# Substitutions in an antibody Fv against parvalbumin alpha

The starting design was an antibody Fv that had no reliably predicted position on its target, the small calcium-binding protein parvalbumin alpha. All structures and binding outcomes described here were computed, and none was measured.

Target sequence: MSMTDLLSAEDIKKAIGAFTAADSFDHKKFFQMVGLKKKSADDVKKVFHILDKDKSGFIEEDELGSILKGFSSDARDLSAKETKTLMAAGDKDGDGKIGVEEFSTLVAES

Starting design: VH: QVQLVQSGAEVKKPGASVKVSCKAFGYKFTSYFMHWVRQAPGQGLEWVGWINPGNGETRYAQKFQGRVTMTRDTSISTAYMELSRLRSDDTAVYYCARSKAPPRTALRSWGQGTMVTVSS VL: DIQMTQSPSSVSASVGDRVTIACQASQYIDDRLNWYQQRPGKAPQLLIYAADNLKSGVPSRFSGSGSGTDFTLTINSLQPEDFATYYCQQSYSDTYTFGGGTKLEIK

Predicted structure:
């Protein structure tokens, strides 16, 4: 299953393009623009599993920096500042990882 | 920032044991697996084993079964590797390296290495 | 144990060159193949995980490909800092194994 089976390629392109400037990434706006906020809970979980490239059940901080590449392979990495902001938003138990339930909450709160 | 800081160099005689430590900083120690990897001078990398610091479970490469023991002290976020009945071909740099909770993931952070020299 | 065979064992190349390094597993390992770079006197560093995913901060001139048993690391337009030893490593089994390494030297 690929990301474009779940989300519009046009929406992905627009969302990625909106955040090309350094330190401009806003996950709430990104999830809305990419169409993820209107997806079912099951579809959000499918997106999480596509993003979890090493199949560990978690996304850790240094993987999180490449989150945009999970939507489009030629997208930029997040800056260290952007990555820390996103991790702080998603990592409710402070273990340095975002699991599927934490990811679902991040999307729902957007 | 994740950091793994290892104990200092050791010189040992054949037949002795060595215990190398790896202190973890910047993350929840019990949530990630700790691996040990060694490298003899001029040689490649060799995986020794892992420990799950959360429950103490271990897995060792078959070559080291019966000679290696991996332990941890969660109160000081420190992992240990003890190698017994040392011989000269155990001379190597020993690295600790961190992976995610399931052990089937990459070694994302590495310690600086500990040189262990075994000589008569 | 799953055996990992790297080739070549060394390669001599110039700045600006394109280099490929091969890694073959003795059995099917899906995409559970990782690449590490080790500069002289330094600890290894993760470069690529799960066959083709660059670790955050790794330059885009590095790429990985392959699945099953045959994998490739490619470095486009070599830079001076790329002269190092490269290791593949399987994480398919609970007991990891490394390839023998490929030393990339300046011509």
């Amino acid at each position: 299953m690929s990301m474009t089976d779940l989300l519009s390629a046009e929406d992905i392109k627009k969302a990625i393009g909106a955040f090309t400037a350094a330190d401009s990434f806003d996950h709430k706006k990104f999830f809305q623009m990419v169409g993820l906020k209107k997806k079912s809970a099951d579809d959000v979980k499918k997106v999480f599993h596509i993003l979890d490239k090493d199949k560990s059940g978690f996304i850790e901080e240094d993987e999180l920096g490449s989150i945009l590449k999970g939507f489009s392979s030629d997208a930029r990495d997040l800056s260290a500042k952007e990555t820390k902001t996103l991790m702080a938003a998603g990592d409710k138990d402070g273990d340095g990882k975002i699991g599927v339930e934490e990811f679902s909450t991040l999307v729902a709160e957007s | 920032q994740v950091q793994l800081v290892q104990s200092g160099a050791e010189v040992k005689k054949p037949g002795a044991s060595v215990k190398v430590s790896c202190k973890a900083f910047g993350y929840k120690f019990t949530s990630y697996f700790m691996h040990w990897v060694r490298q003899a001078p001029g040689q490649g990398l060799e995986w020794v084993g892992w420990i799950n610091p959360g429950n103490g479970e271990t897995r060792y490469a078959q070559k080291f079964q019966g000679r290696v023991t991996m332990t941890r002290d969660t109160s000081i976020s420190t992992a240990y590797m003890e190698l017994s009945r040392l011989r000269s071909d155990d001379t190597a740099v020993y690295y600790c390296a961190r992976s995610k909770a399931p052990p089937r993931t990459a070694l994302r952070s590495w310690g600086q290495g500990t040189m262990v020299t075994v000589s008569s | 144990d799953i055996q990992m065979t790297q080739s070549p064992s060394s390669v001599s190349a110039s700045v600006g060159d394109r280099v490929t390094i091969a890694c073959q597993a003795s059995q099917y390992i899906d995409d559970r193949l990782n690449w590490y770079q080790q500069r002289p006197g330094k600890a290894p560093q993760l470069l690529i995980y799960a066959a083709d995913n660059l670790k955050s901060g790794v330059p885009s001139r590095f790429s990985g490909s392959g699945s099953g048993t045959d994998f490739t690391l490619t470095i486009n337009s070599l830079q001076p800092e790329d002269f190092a030893t490269y290791y593949c490593q399987q994480s398919y089994s609970d007991t990891y194994t490394f390839g023998g390494g490929t030393k990339l030297e300046i011509k």

Binder residues carry H: for the heavy chain or L: for the light chain, and residues without a prefix belong to the target. Numbering runs sequentially along each chain and follows no antibody scheme. Each trial was made on, and compared with, the best design so far, called the parent.

## Around CDR-L2, CDR-H1 and CDR-H3

Trial 1 made L:Tyr49Leu, replacing an aromatic framework residue beside CDR-L2 with a smaller aliphatic one. With the parent's placement uncertain, the tyrosine had no assignable partner. Predicted affinity decreased. The variant could not be placed either, so it was unclear whether the ring or its hydroxyl mattered.

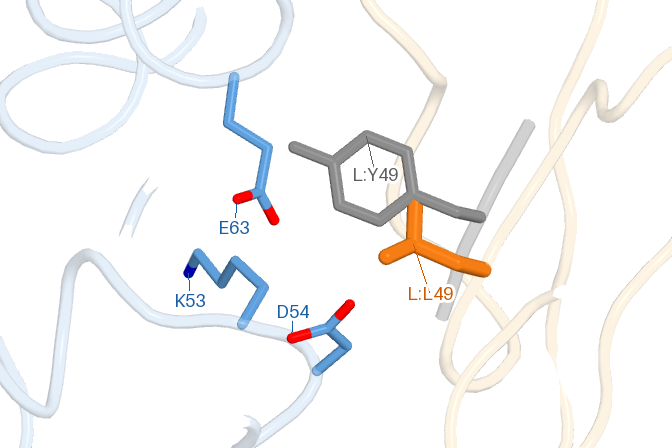
L:Tyr49Leu with Lys53, Asp54 and Glu63, showing the old side chain in gray, the new one in orange and the target residues in blue. Throughout, dashed lines are the polar contacts of just the one model drawn; the text goes by what most predictions agree on, which may be fewer bonds.

Trial 2 combined H:Tyr32Arg in CDR-H1, H:Pro102Lys in CDR-H3 and L:Asn53Arg in CDR-L2, all at sites without known contacts. The design was predicted to bind more weakly, and its position stayed unresolved. Every substitution added positive charge, but their effects could not be separated.

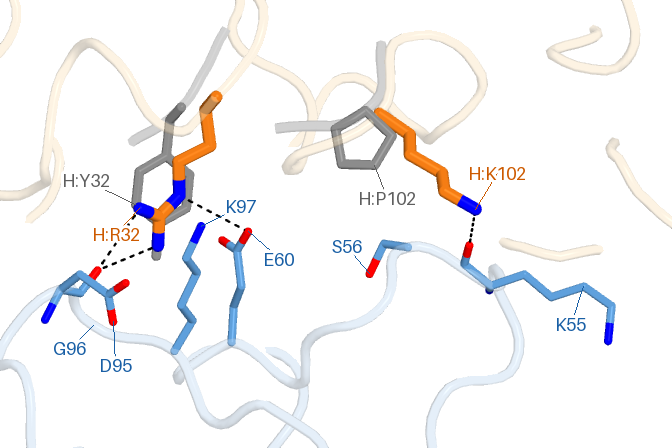
H:Tyr32Arg and H:Pro102Lys with target Lys55, Ser56, Glu60, Asp95, Gly96 and Lys97.

In trial 3, H:Phe33Tyr added a hydroxyl in CDR-H1, while H:Ala106Gly and H:Arg108Leu removed a methyl group and a charge from CDR-H3. The modelled interface deteriorated. A looser loop or the missing charge could have contributed, though no dependable contacts were available to check.

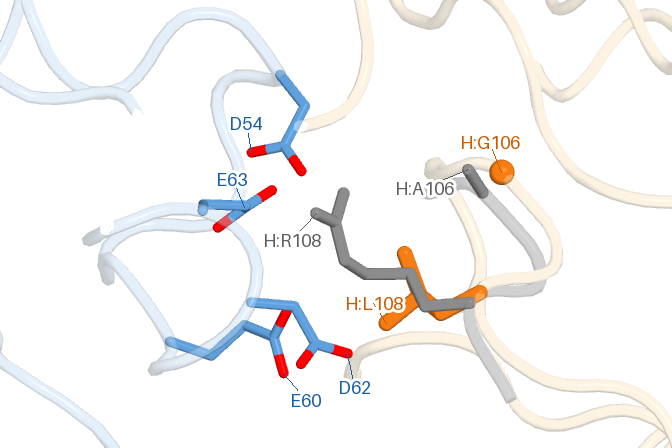
H:Arg108Leu and H:Ala106Gly with target Asp54, Glu60, Asp62 and Glu63.

Trial 4 reversed a charge in CDR-H3 through H:Arg104Glu. This was expected to reduce affinity. An acid might be unwelcome near the target's many carboxylates, but without a settled complex that remained a guess.

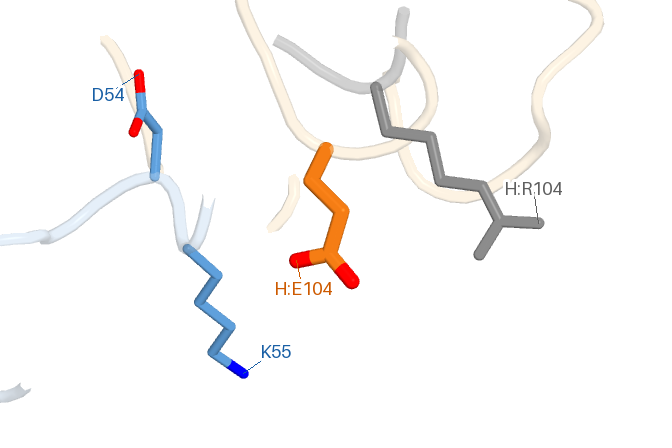
H:Arg104Glu with target Asp54 and Lys55.

Trial 5 put an aromatic ring near the end of the same loop with H:Arg108Phe. The substitution was predicted to diminish binding. Although the placement remained uncertain, this isolated change suggested that arginine offered something hydrophobic bulk could not, plausibly its charge.

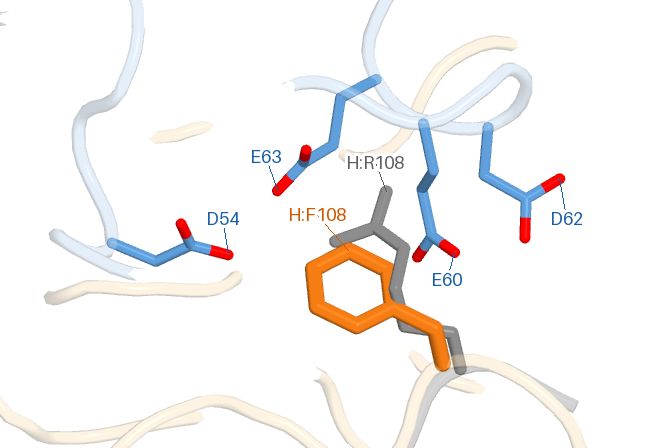
H:Arg108Phe with target Asp54, Glu60, Asp62 and Glu63.

## CDR-H1 and the light chain loops

Trial 6, still on the starting design, used H:Ser31Trp to enlarge a small CDR-H1 residue with no established partner. Predicted affinity fell. No trustworthy contacts emerged, though the site may have had too little room for an indole ring.

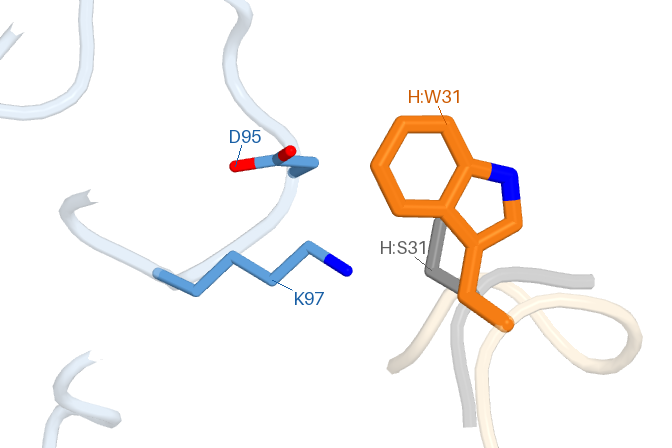
H:Ser31Trp with target Asp95 and Lys97.

Trial 7 joined L:Arg32His in CDR-L1 with L:Ala50Arg and L:Ser56Pro in CDR-L2, in effect moving a positive charge between loops and restricting the backbone. Weaker binding was predicted. The Fv again lacked a clear position, and no single substitution could be blamed.

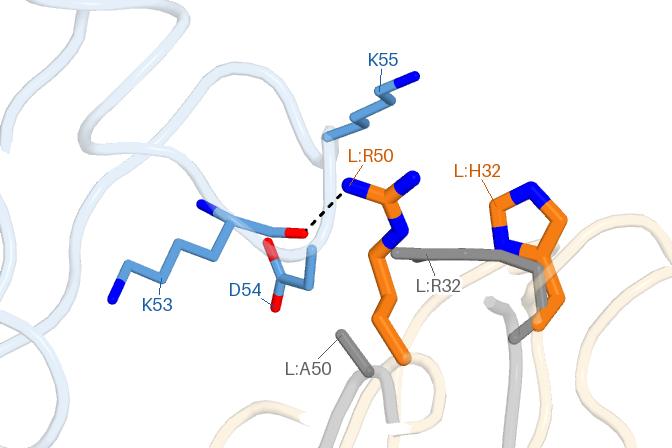
L:Ala50Arg and L:Arg32His with target Lys53, Asp54 and Lys55.

Trial 8 introduced H:Ser31Pro, L:Asp30Glu and L:Asn53Asp, constraining CDR-H1, lengthening an acid in CDR-L1 and adding one to CDR-L2. Together they were expected to reduce affinity. The complex was too uncertain to explain why.

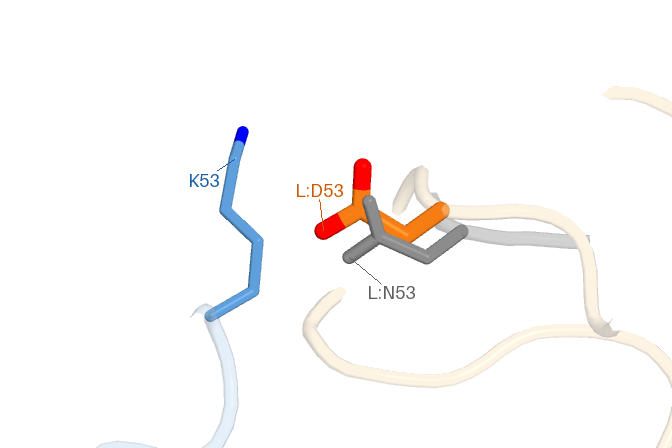
L:Asn53Asp with target Lys53.

Trial 9 turned that CDR-L1 acid into a base with L:Asp30Arg. The modelled interface deteriorated, again with no firm placement. Repulsion from a target lysine was conceivable, but no contact demonstrated it.

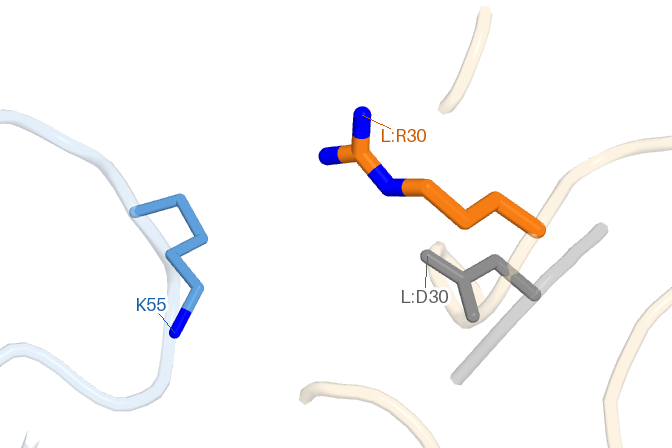
L:Asp30Arg with target Lys55.

Trial 10 made H:Ser31Ala, removing a hydroxyl that had no identified partner. Predicted affinity increased, and this design became the parent. The Fv now had a definable position, in which the backbone of H:Ala31 hydrogen-bonded to Lys97. A small side chain probably suited this close approach, but a backbone bond did not explain why alanine outperformed serine.

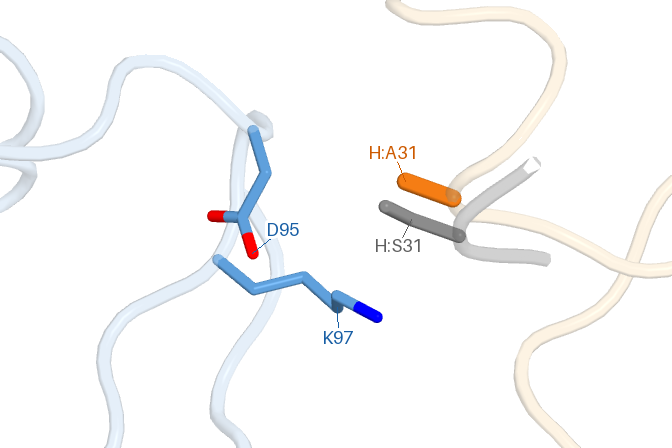
H:Ser31Ala with target Asp95 and Lys97.

## CDR-H3 and its neighbouring heavy chain loops

Trial 11 tested H:Ala101Asn in CDR-H3, where alanine had made no consistent contact with the target. The variant was predicted to bind more tightly, and the substitution was carried forward.

The asparagine only grazed Phe58, but its neighbours changed partners. H:Tyr32 traded a hydrogen bond to the Asp95 backbone for one to Glu60, H:Lys100 lay against Asp54 instead of Lys97, and H:Arg108 lost its packing against Glu60. The benefit may therefore have come indirectly, through a shift in how the loops were seated.

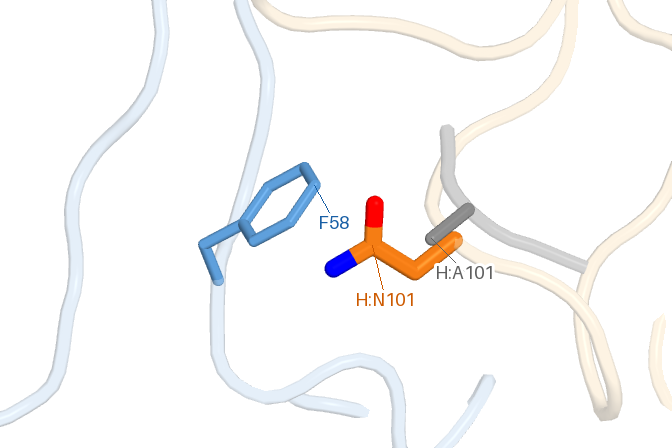
H:Ala101Asn with target Phe58.

Trial 12 combined H:Asn52Asp in CDR-H2 with H:Pro102Val and H:Thr105Val in CDR-H3. Of the old residues, only the threonine had touched the target consistently, resting on Asp54 and Ser56. The modelled interface improved, and all three substitutions entered the parent.

H:Val102 settled against Ser56 and Phe58, whereas H:Val105 merely brushed Asp54 and Ser56, and H:Asp52 found no lasting partner. H:Asn101 gained a hydrogen bond to Lys97, L:Asp31 formed a salt bridge with Lys55, and H:Tyr32 switched from Glu60 back to the Asp95 backbone. Packing was lost between H:Lys100 and Asp54 and between H:Arg104 and Lys55. A nonpolar valine against Phe58 was a plausible source of the gain, but this trial did not isolate it.

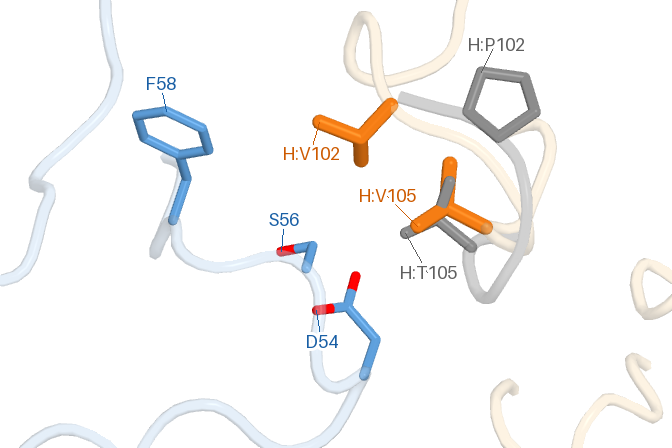
H:Thr105Val and H:Pro102Val with target Asp54, Ser56 and Phe58.

Trial 13 brought together H:Ala31Ser, H:Tyr32Asp and H:Arg108Ser. In the parent, the alanine's backbone bonded to Lys97, while the tyrosine leaned on Lys97 and hydrogen-bonded to the backbone of Asp95 and Gly96. The arginine formed salt bridges with Glu60, Asp62 and Glu63. Predicted affinity decreased sharply.

H:Ser31 kept the backbone bond and touched Asp95, although H:Lys28 lost its contact with that residue. H:Asp32 paired with Lys97 but also sat near the like charge of Glu60, and H:Ser108 hardly reached Asp62. The likely cost lay in withdrawing a cation from an acidic patch while replacing the tyrosine with yet another acid. The share of each could not be determined.

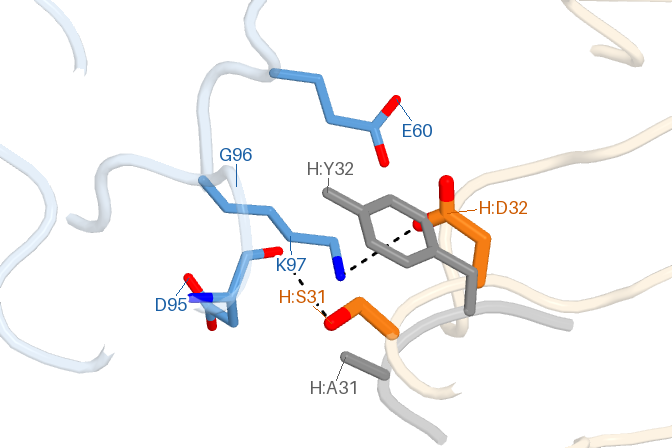
H:Tyr32Asp and H:Ala31Ser with target Glu60, Asp95, Gly96 and Lys97.

Trial 14 made H:Val102Asn, putting a polar amide where valine had rested against Ser56 and Phe58. The design was predicted to bind far more weakly, and it could no longer be placed reliably on the target. Because the two residues are similar in size, valine's nonpolar surface or its branched shape probably mattered.

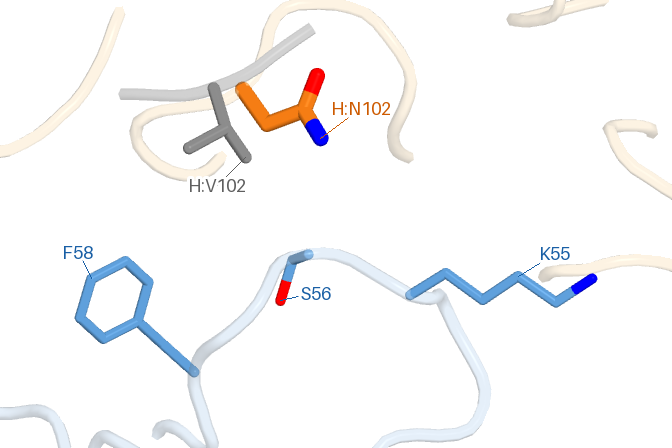
H:Val102Asn with target Lys55, Ser56 and Phe58.

Trial 15 exchanged one base for another with H:Arg108Lys, at the residue that bridged to Glu60, Asp62 and Glu63 and also lay against Glu63. Predicted affinity was essentially unchanged, and the parent kept its arginine. Lysine preserved the salt bridges without the packing against Glu63, while H:Val105 made fuller contact with Ser56. Together with the earlier phenylalanine result, this suggested that a long, positively charged side chain mattered more than the guanidinium group itself.

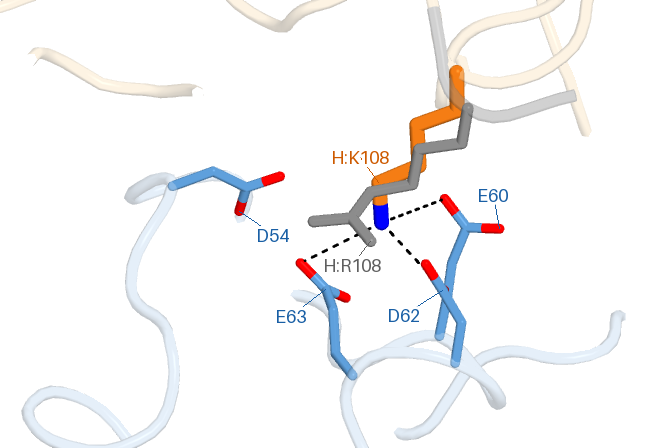
H:Arg108Lys with target Asp54, Glu60, Asp62 and Glu63.

Trial 16 used H:Val102Leu to add a carbon to the nonpolar side chain that met Ser56 and Phe58. This was expected to reduce affinity greatly. Leucine still contacted both residues, and an unfavourable approach between L:Arg32 and Lys55 even disappeared, so the contacts did not account for the loss. One reading, consistent with the asparagine result, was that valine's compact, beta-branched shape held the loop in a way that neither replacement could.

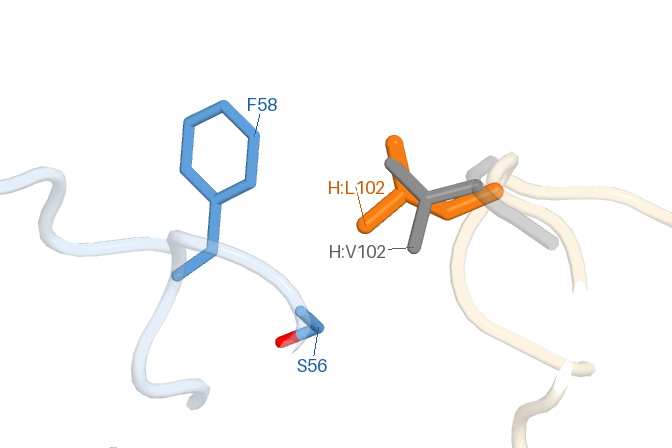
H:Val102Leu with target Ser56 and Phe58.

Trial 17 made H:Ala31Ser alone, restoring the original residue where alanine's backbone bonded to Lys97. The modelled interface held about level, and alanine stayed in the parent. Serine made the same bond, so alanine's earlier advantage apparently depended on the surrounding sequence. The result also pointed to H:Tyr32Asp, H:Arg108Ser or both as the source of the loss in trial 13.

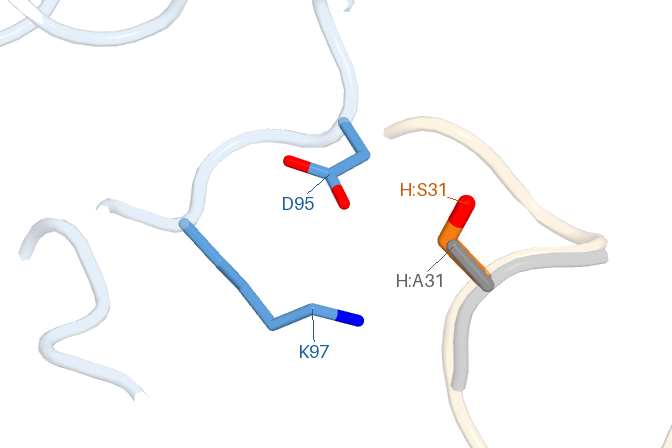
H:Ala31Ser with target Asp95 and Lys97.

Trial 18 introduced H:Lys100Tyr in CDR-H3. The lysine had formed salt bridges with Asp54 and Glu63, hydrogen-bonded to Ser56 and the Phe58 backbone, and lain along Ser56, Phe58 and Glu60. The substitution was predicted to diminish binding severely.

Tyrosine kept that packing, reached Lys97, and hydrogen-bonded to Glu63 and the Glu60 backbone. L:Tyr49 also gained a bond to Glu63, and L:Ser56 met Asp62. However, the lysine's salt bridges were gone, as was the bond from H:Asn101 to Lys97. The added neutral contacts apparently could not replace a positive charge nestled among oxygen atoms.

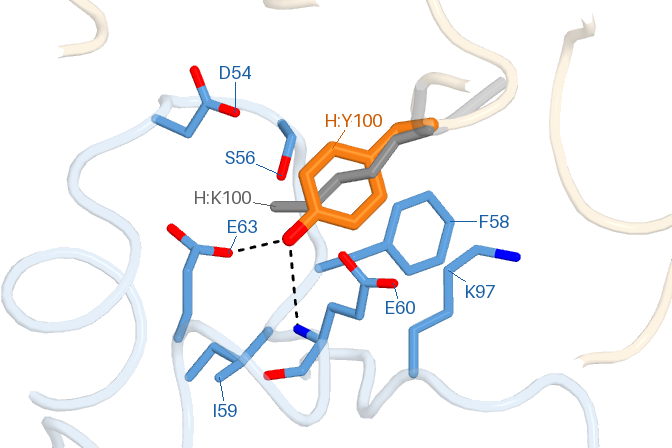
H:Lys100Tyr with target Asp54, Ser56, Phe58, Ile59, Glu60, Glu63 and Lys97.

## The interface as a whole

The best design was the one from trial 12, carrying H:Ser31Ala, H:Asn52Asp, H:Ala101Asn, H:Pro102Val and H:Thr105Val with an unchanged light chain. It was predicted to bind far more tightly than the start, although confidence in its modelled interface was only moderate.

Final design: VH: QVQLVQSGAEVKKPGASVKVSCKAFGYKFTAYFMHWVRQAPGQGLEWVGWIDPGNGETRYAQKFQGRVTMTRDTSISTAYMELSRLRSDDTAVYYCARSKNVPRVALRSWGQGTMVTVSS VL: DIQMTQSPSSVSASVGDRVTIACQASQYIDDRLNWYQQRPGKAPQLLIYAADNLKSGVPSRFSGSGSGTDFTLTINSLQPEDFATYYCQQSYSDTYTFGGGTKLEIK

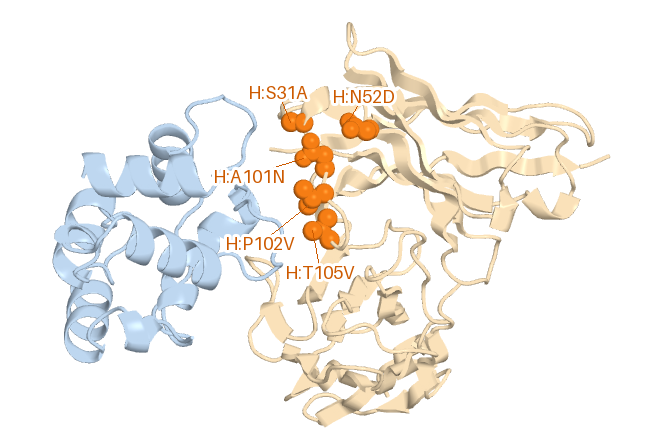
The whole final complex, with the target in pale blue, the binder in pale orange and the side chains that differ from the start as orange spheres.

The predictions favoured positive charge placed precisely against the target's acidic stretch. That meant H:Lys100 at Asp54 and Glu63, and either arginine or lysine at H:108 facing Glu60, Asp62 and Glu63. H:Arg98, which was never varied, also paired with Glu60. Beside these charges, the preferred residue against Ser56 and Phe58 was a compact valine at H:102.

At the target loop from Asp95 to Lys97, the favoured arrangement had alanine or serine at H:31, tyrosine at H:32 and asparagine at H:101, though the tyrosine was never changed alone. On the light chain, L:Tyr49 rested against Lys53 and Asp54, and the acidic L:Asp31 complemented Lys55.

The predictions argued against tyrosine at H:100, uncharged residues at H:108, a polar or longer side chain at H:102 and, less certainly, an acid at H:32. On the starting design they also disfavoured tryptophan at H:31, leucine at L:49, and charge reversals at H:104 and L:30.